Shaping a minibinder against a glycosyltransferase 2-like domain

A phenylalanine stands out from a helix of this glycosyltransferase 2-like domain-containing protein, its aromatic ring set among leucine, methionine and valine side chains, with arginines and a lysine nearby. A 93-residue minibinder was modelled against this surface and mutated step by step. Every structure and every change in binding described here was computed, and none was measured.

Target sequence: MTPRVSVVVPSFNNAAYLAETMDSILAQTYDDFEVVVADHSSTDGTMDVARRYESDPRVRLLTTEAGGGAKRNWDRVSQEARGELIKLVCGDDTITPTSLQQQVAAFDAHPSAVLVASQRTLTDAAGKPLIAARGLGGLDGLVGGREAARTAVLAGSNIFGEPACVMMRRDALEKIGWWDNTHPYLIDQASFIEVSLQGDVVAIPESLASFRINAGQWSVRLAREQAHQAAGFHEKLRSENPDLLSANDVRIGNVKALLTSFMRRAVYIVLRHRMS

Starting binder: MDFDEDLLSDLNDDQIKLLAKLAKRYYKKYPNFTPSQGKVALVLIVSFVYAISTLAEDDDDDDDELEEIIEEALDEFDRRIEDILDNFFDQFQ

Folding the sequences together gives this model.
Amino acid sequence: MTPRVSVVVPSFNNAAYLAETMDSILAQTYDDFEVVVADHSSTDGTMDVARRYESDPRVRLLTTEAGGGAKRNWDRVSQEARGELIKLVCGDDTITPTSLQQQVAAFDAHPSAVLVASQRTLTDAAGKPLIAARGLGGLDGLVGGREAARTAVLAGSNIFGEPACVMMRRDALEKIGWWDNTHPYLIDQASFIEVSLQGDVVAIPESLASFRINAGQWSVRLAREQAHQAAGFHEKLRSENPDLLSANDVRIGNVKALLTSFMRRAVYIVLRHRMS
Amino acid sequence: MDFDEDLLSDLNDDQIKLLAKLAKRYYKKYPNFTPSQGKVALVLIVSFVYAISTLAEDDDDDDDELEEIIEEALDEFDRRIEDILDNFFDQFQ
């Protein structure tokens, strides 16, 4: 039996979090899915946690050879997916009980959709909510994929959110060559935009996932690098789709991406201090 | 903040002048900041000062185009900081 949905879980040194991730996936109200877990040569006991779940017939456990960055593991686990719909959930994120049910229903209601995205809740490392129901840049319901892509560029941010917010048609992701890490900090955003260009997007303005923020040390270098990569991606998208984006659109998006990069880290630092 | 003093000590004279102008602007706009609100505003403003420096350093454009880009960034920062201060501080006193 081929499951409708493949939930793919790339994991690297997630021993502290993976059990919660797996439990959230296996407790879904939707039932026609498989889970493919790929351990990326972890050194912290992640594989021991993952092995606890092998007795569930929905779960397949893989290993991925060390190196190659996130793309190696994300591609490996995605290439093993059998479902027509694919959802990547990193080994330290969680999804709400109805996440799969709502996203599948959106695909059923809208055959033209290639990507469905929800909002998410941002949490601290312990899972305590800090910011509820963020994402999507104001999108709600069925939207053309080109319009969604343009919205993301002009917002200067990943309006689709983290992968746990997103479900895609697997063949649409395969068509772009799986995960696009041309600009590694944008591996998710770039891939979501490239998938979105193939059809329509459904935006569900409800929090269906949780993402743990890490308010590590503030770094001008990291913020600059993220902004430079966003600008590079915006120009690549414009050059490949000259009727989608003007040079002025890229300029606007680049300014906003610069602010996104610097302000996001500052906000996370502030939130960490208020929580302590 | 563990490294707030280090962040401020890395600013050059022009960055300190910009920081002072922006801080004065937002203190005037929000005259009743609690100490906690003022600290959050300061962290955001410092982050913006570094962002502006990055924009100016990367720009091969002439001075008129750079000035327009900086003005757009200031307008966007105004929108974002106002949203943060209005929405988060009412809940995070």

At the start, the binder's third helix lay across that phenylalanine, Phe262, and the target's neighbouring Leu258 and Leu259. Its fourth helix ran past target Arg251, Lys256 and Met263, and its tail reached target Ile131.

The first design carried E76A. The binder's Glu76 had rested against target Lys256 and Leu259. Predicted binding was essentially unchanged, so the starting binder remained the best design so far. Alanine kept only the Lys256 contact, and the binder shifted, with its Val43 moving from target Ala266 to Phe262. The acidic side chain appeared dispensable, though the shift may have offset its loss.

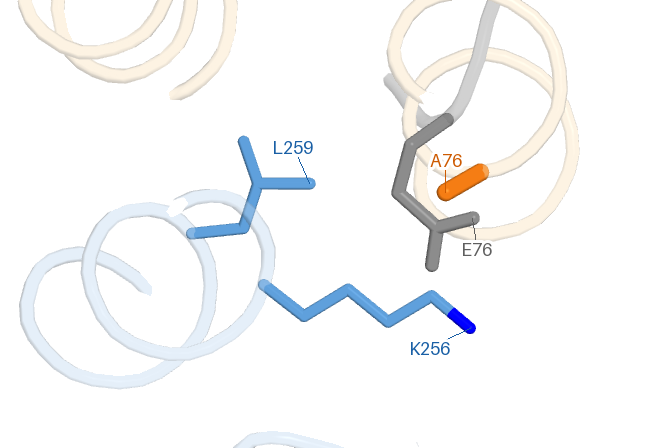
E76A beside target Lys256 and Leu259, with the old side chain in gray, the new one in orange and target residues in blue. Only one of the repeated predictions is pictured each time, with dashes for its possible hydrogen bonds; a bond that most other predictions lack is treated as absent in the text.

E72N replaced a glutamate on the fourth helix that had no steady contact with the target. This design was a poorer predicted binder and was dropped. Asparagine made no steady contact either, and the pose shifted. The contacts offer no clear explanation, although asparagine generally suits a helix less well than glutamate does.

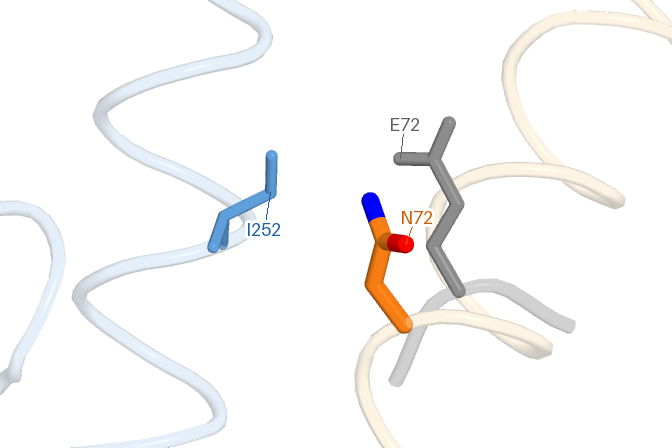
E72N near target Ile252, with the old binder superimposed on the new pose.

Next, D2Y was paired with E76N. The binder's Asp2 had only grazed target His273, while Glu76 lay on Lys256 and Leu259. The design was predicted to bind far worse. It had no reliable placement on the target, so new contacts could not be read, and either mutation could have been responsible.

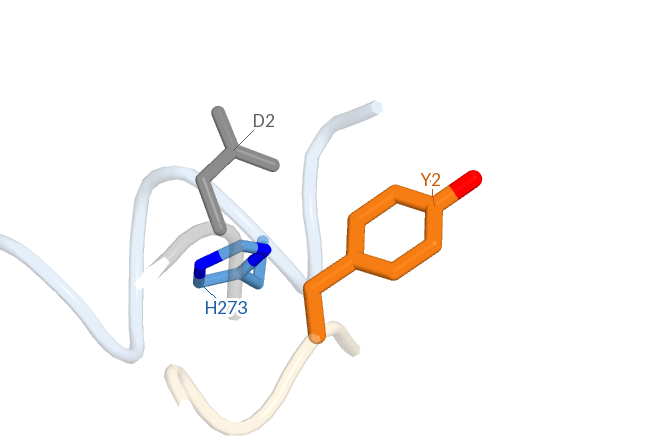
D2Y near target His273, with the variant overlaid on the earlier design's pose.

D58Y altered the loop after the third helix, where the binder's Asp58 made a hydrogen bond to target His228. The design was predicted to bind about as well as the starting binder, which was retained. Tyrosine merely brushed target Ala227, His228 and Leu258. The hydrogen bond was apparently expendable, and the ring found little to pack against.

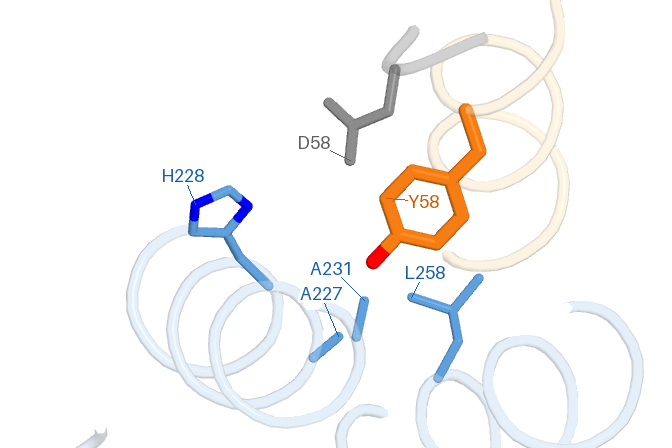
D58Y among target Ala227, His228, Ala231 and Leu258.

L44V shortened a leucine on the third helix that lightly touched target Met263, Ala266 and Val267. The result was a much poorer predicted binder, with no dependable pose. Such light contacts hardly account for so large an effect. Valine branches close to the backbone and is less comfortable in a helix, so it may have disturbed the binder's own packing as well as withdrawing from the target.

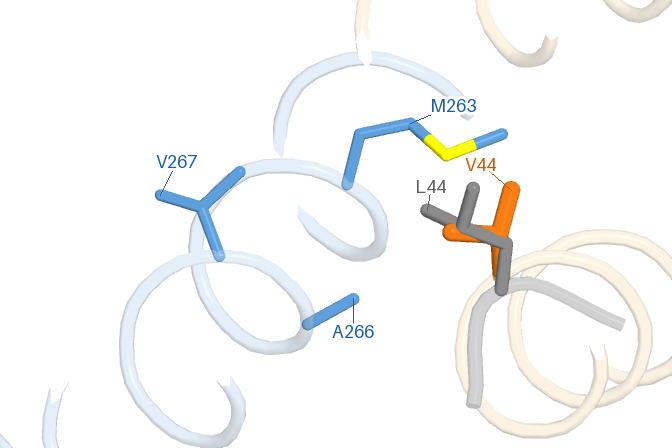
L44V facing target Met263, Ala266 and Val267.

Further along that helix, L55S replaced a leucine that lay against target Leu258. This design was predicted to bind much worse, and its position on the target became uncertain. A small, polar serine cannot cover a hydrophobic side chain as leucine does, which probably left this end of the helix without an anchor.

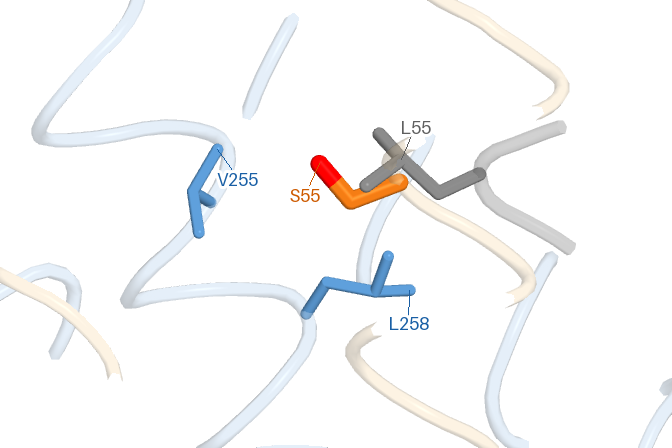
L55S beside target Val255 and Leu258.

Another design combined L44V with E76M, changing both the leucine near target Met263 and the glutamate on Lys256 and Leu259. It was a far poorer predicted binder than the starting sequence and yielded no trustworthy complex. Since L44V had done the same alone, the result showed only that methionine at position 76 did not rescue it.

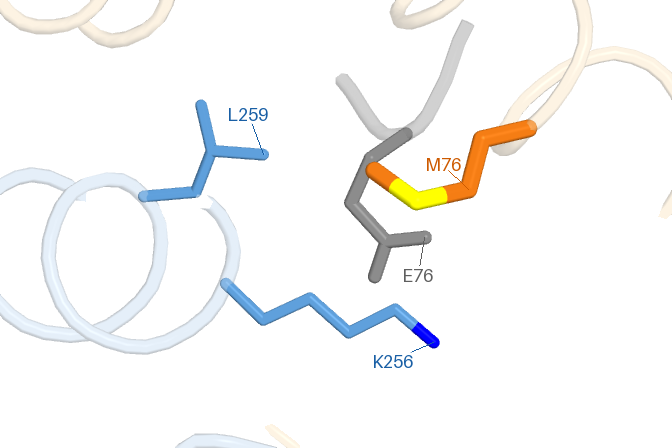
E76M beside target Lys256 and Leu259.

Y50L exchanged a binder tyrosine that spanned target Trp218, Val220 and Phe262. Predicted binding stayed about level, and the mutation was not adopted. Leucine kept only the Phe262 contact, while the binder's Leu7 lost Trp218 and its Phe3 gained target His273. Hydrophobic cover for Phe262 seemed to be enough here, without the wider reach of the ring.

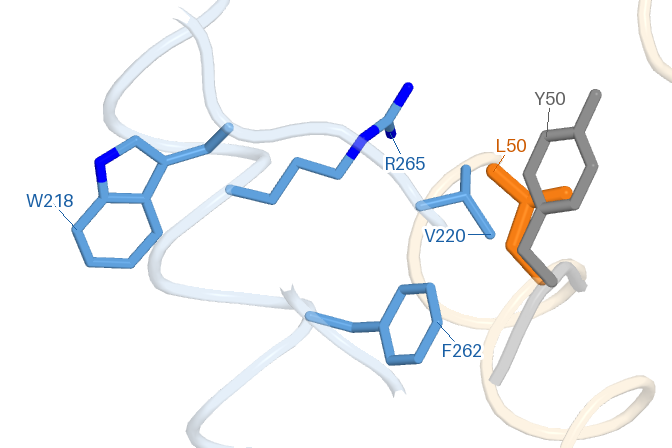
Y50L among target Trp218, Val220, Phe262 and Arg265.

F77M and F88V then replaced two binder phenylalanines together. Phe77, on the fourth helix, had pressed on target Met263, and Phe88, in the tail, on Ile131. The design was a far better predicted binder and became the best design so far, so both mutations were carried forward. The new side chains did little directly: Met77 skimmed target Leu259, and Val88 skimmed Val270. The binder as a whole moved, however, bringing its Leu7 and Val43 onto Phe262 and Val43 onto Arg265 as well, while its Phe48 left Leu259. Removing bulk may have let the helices settle more favorably, but neither mutation was tested alone.

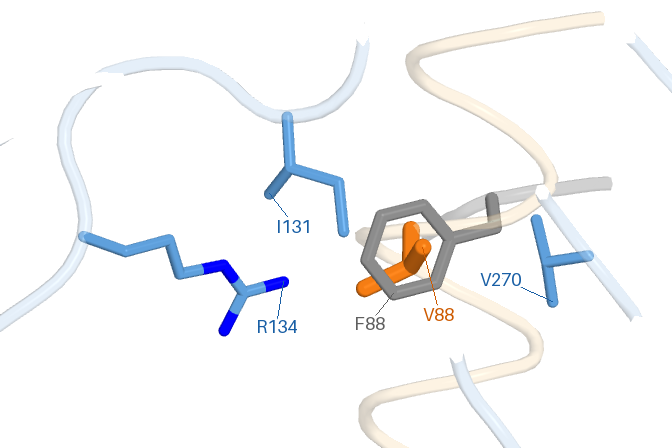
F88V near target Ile131, Arg134 and Val270.

On this new background came I69Q and F89M. The binder's Ile69 had nestled against target Asn248, Arg251 and Ile252, and its Phe89 against Val270. The design was predicted to bind far worse and could not be placed with confidence. One mutation made a hydrophobic contact polar and the other traded a rigid ring for a flexible chain, so either was a plausible cause.

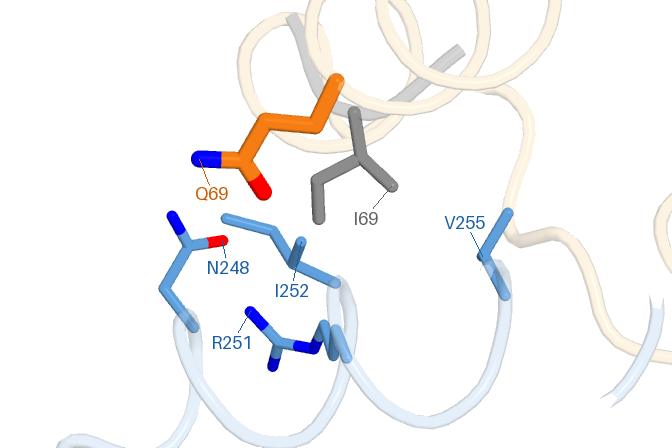
I69Q among target Asn248, Arg251, Ile252 and Val255.

E76Y was tried with F92L. Glu76 still lay on target Lys256 and Leu259, and the binder's Phe92 now covered Ile131. This was a poorer predicted binder than the best design so far. Tyr76 kept the same partners, but the binder's Arg80, a turn away, lost its contact with Leu259 and its hydrogen bond to target Thr260. Leu92 left Ile131 for target Val270, Leu271 and Arg274. The tyrosine may have crowded the arginine, or the displaced tail may have been costly.

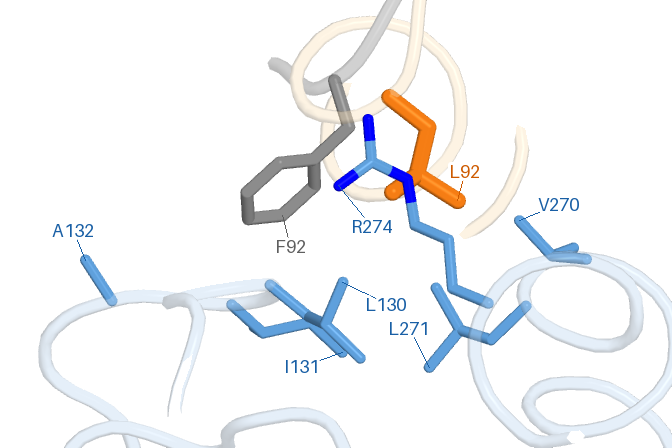
F92L with target Leu130, Ile131, Ala132, Val270, Leu271 and Arg274.

F92L appeared again, this time with R80Q. Besides the Phe92 contact with target Ile131, the pair involved Arg80, which lay along target Leu259 and Met263 and made hydrogen bonds to Thr260 and the backbone of Ala155. The design was predicted to bind worse. The shorter Gln80 retained only Met263, and Leu92 touched only Arg274, although the binder's Gln91 moved onto Ile131. The lost hydrogen bonds were a likely cost, but F92L, common to both of these designs, could also have explained the decline.

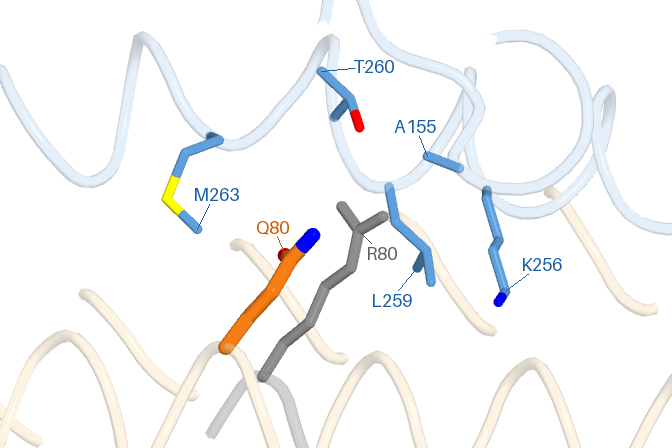
R80Q with target Ala155, Lys256, Leu259, Thr260 and Met263.

D6N and E76F changed a binder aspartate that brushed target Trp218, Ser219 and Val220, together with the glutamate on Lys256 and Leu259. A poorer predicted binder resulted. Asn6 grazed only Val220, and Phe76 gained no new partners. The pose shifted, taking the binder's Leu7 off Phe262 and its Val43 off Arg265. As with tyrosine, a ring at position 76 brought no evident benefit, though its effect could not be separated from that of the accompanying mutation.

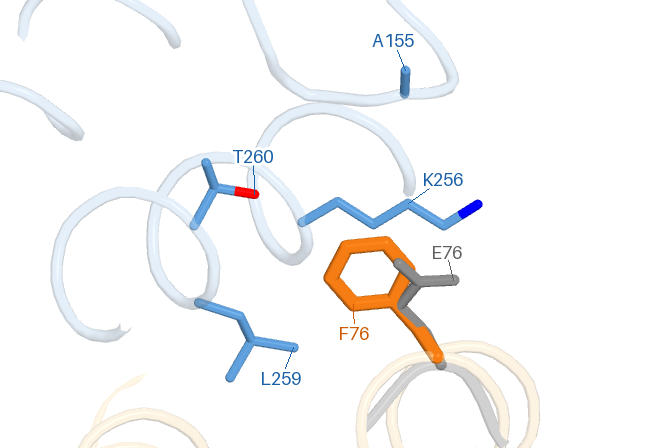
E76F near target Ala155, Lys256, Leu259 and Thr260.

L7W and V43W enlarged two binder residues that both touched target Phe262, with Val43 also meeting Arg265. The design was predicted to bind much worse, and no convincing pose emerged. Two tryptophans were probably more than the space around Phe262 could hold, although one alone might have caused the trouble.

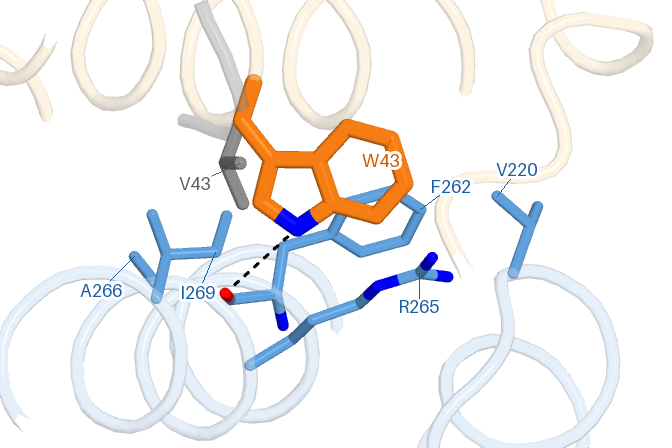
V43W among target Val220, Phe262, Arg265, Ala266 and Ile269.

E68K reversed the charge of a fourth-helix residue with no steady target contact. The design was predicted to bind better, and it became the best design so far. Lys68 likewise stayed clear of the target. Elsewhere, the binder's Val46 gained Phe262, its Ile84 gained Val270, and its Phe89 backbone formed a hydrogen bond to target Arg134, while its Phe3 and Leu7 lost contacts. The effect was presumably indirect: a lysine in this very acidic stretch may have eased repulsion within the binder.

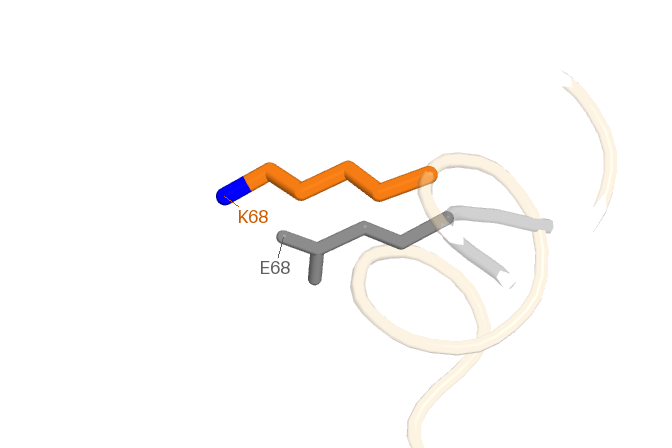
E68K, with no target residue close enough to be drawn.

E65R and I84V were made with Lys68 in place. The binder's Glu65 had formed a hydrogen bond to target Asn248, and its Ile84 had bridged Met263 and Val270. The design proved a much poorer predicted binder. Arg65 touched Asn248 without the hydrogen bond, and Val84 reached only Met263. The Val46 contact with Phe262 and the bond to Arg134 also vanished. A positive charge near target Arg251 and a shorter hydrophobic side chain could each have contributed.

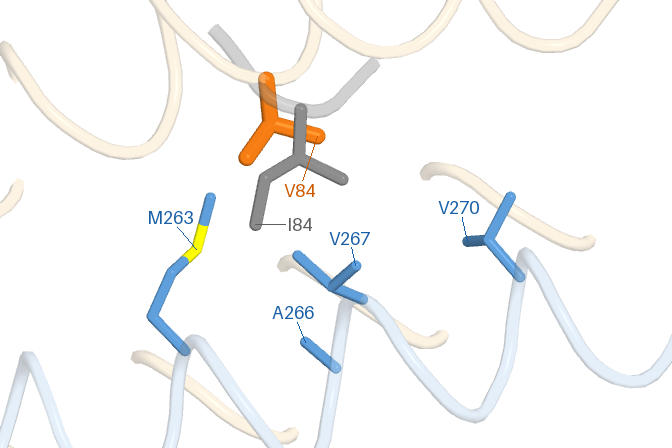
I84V facing target Met263, Ala266, Val267 and Val270.

The best design overall carried E68K, F77M and F88V. It had a confidently modelled interface and was predicted to bind far better than the starting binder.

Final binder: MDFDEDLLSDLNDDQIKLLAKLAKRYYKKYPNFTPSQGKVALVLIVSFVYAISTLAEDDDDDDDELEKIIEEALDEMDRRIEDILDNVFDQFQ

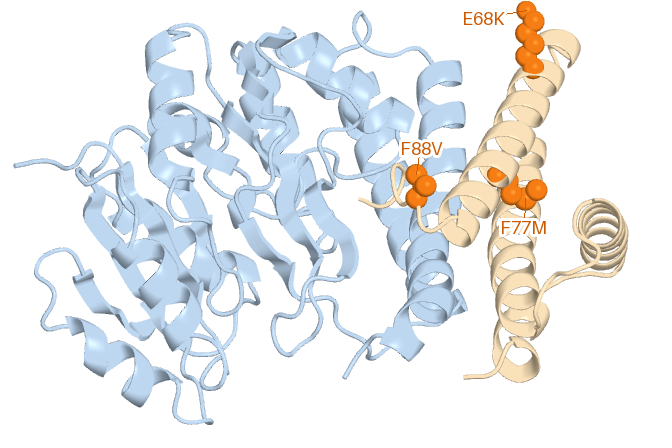
The final complex, with the target in pale blue, the binder in pale orange and the side chains that differ from the start as orange spheres.

Taken together, the predictions favored a hydrophobic helix face laid along the target from Val255 to Met263. Binder Val43, Val46, Ser47 and Tyr50 surrounded Phe262, with leucine tolerated at position 50. The clearest preferences were for leucine at position 44, on target Met263, and at position 55, on Arg251 and Val255. Evidence from paired mutations supported keeping hydrophobic Ile69 against Arg251, Ile84 across Met263 and Val270, and the rings of Phe89 and Phe92 on Ile131 and Val267. It also supported polar contacts from binder Arg80 to Thr260 and from Glu65 to Asn248.

The predictions further favored smaller side chains at positions 77 and 88, taken together, and lysine at position 68, outside the interface. They argued against shortening either key leucine, placing asparagine at position 72 or crowding Phe262 with tryptophans, and gave no reason to put an aromatic ring at position 76.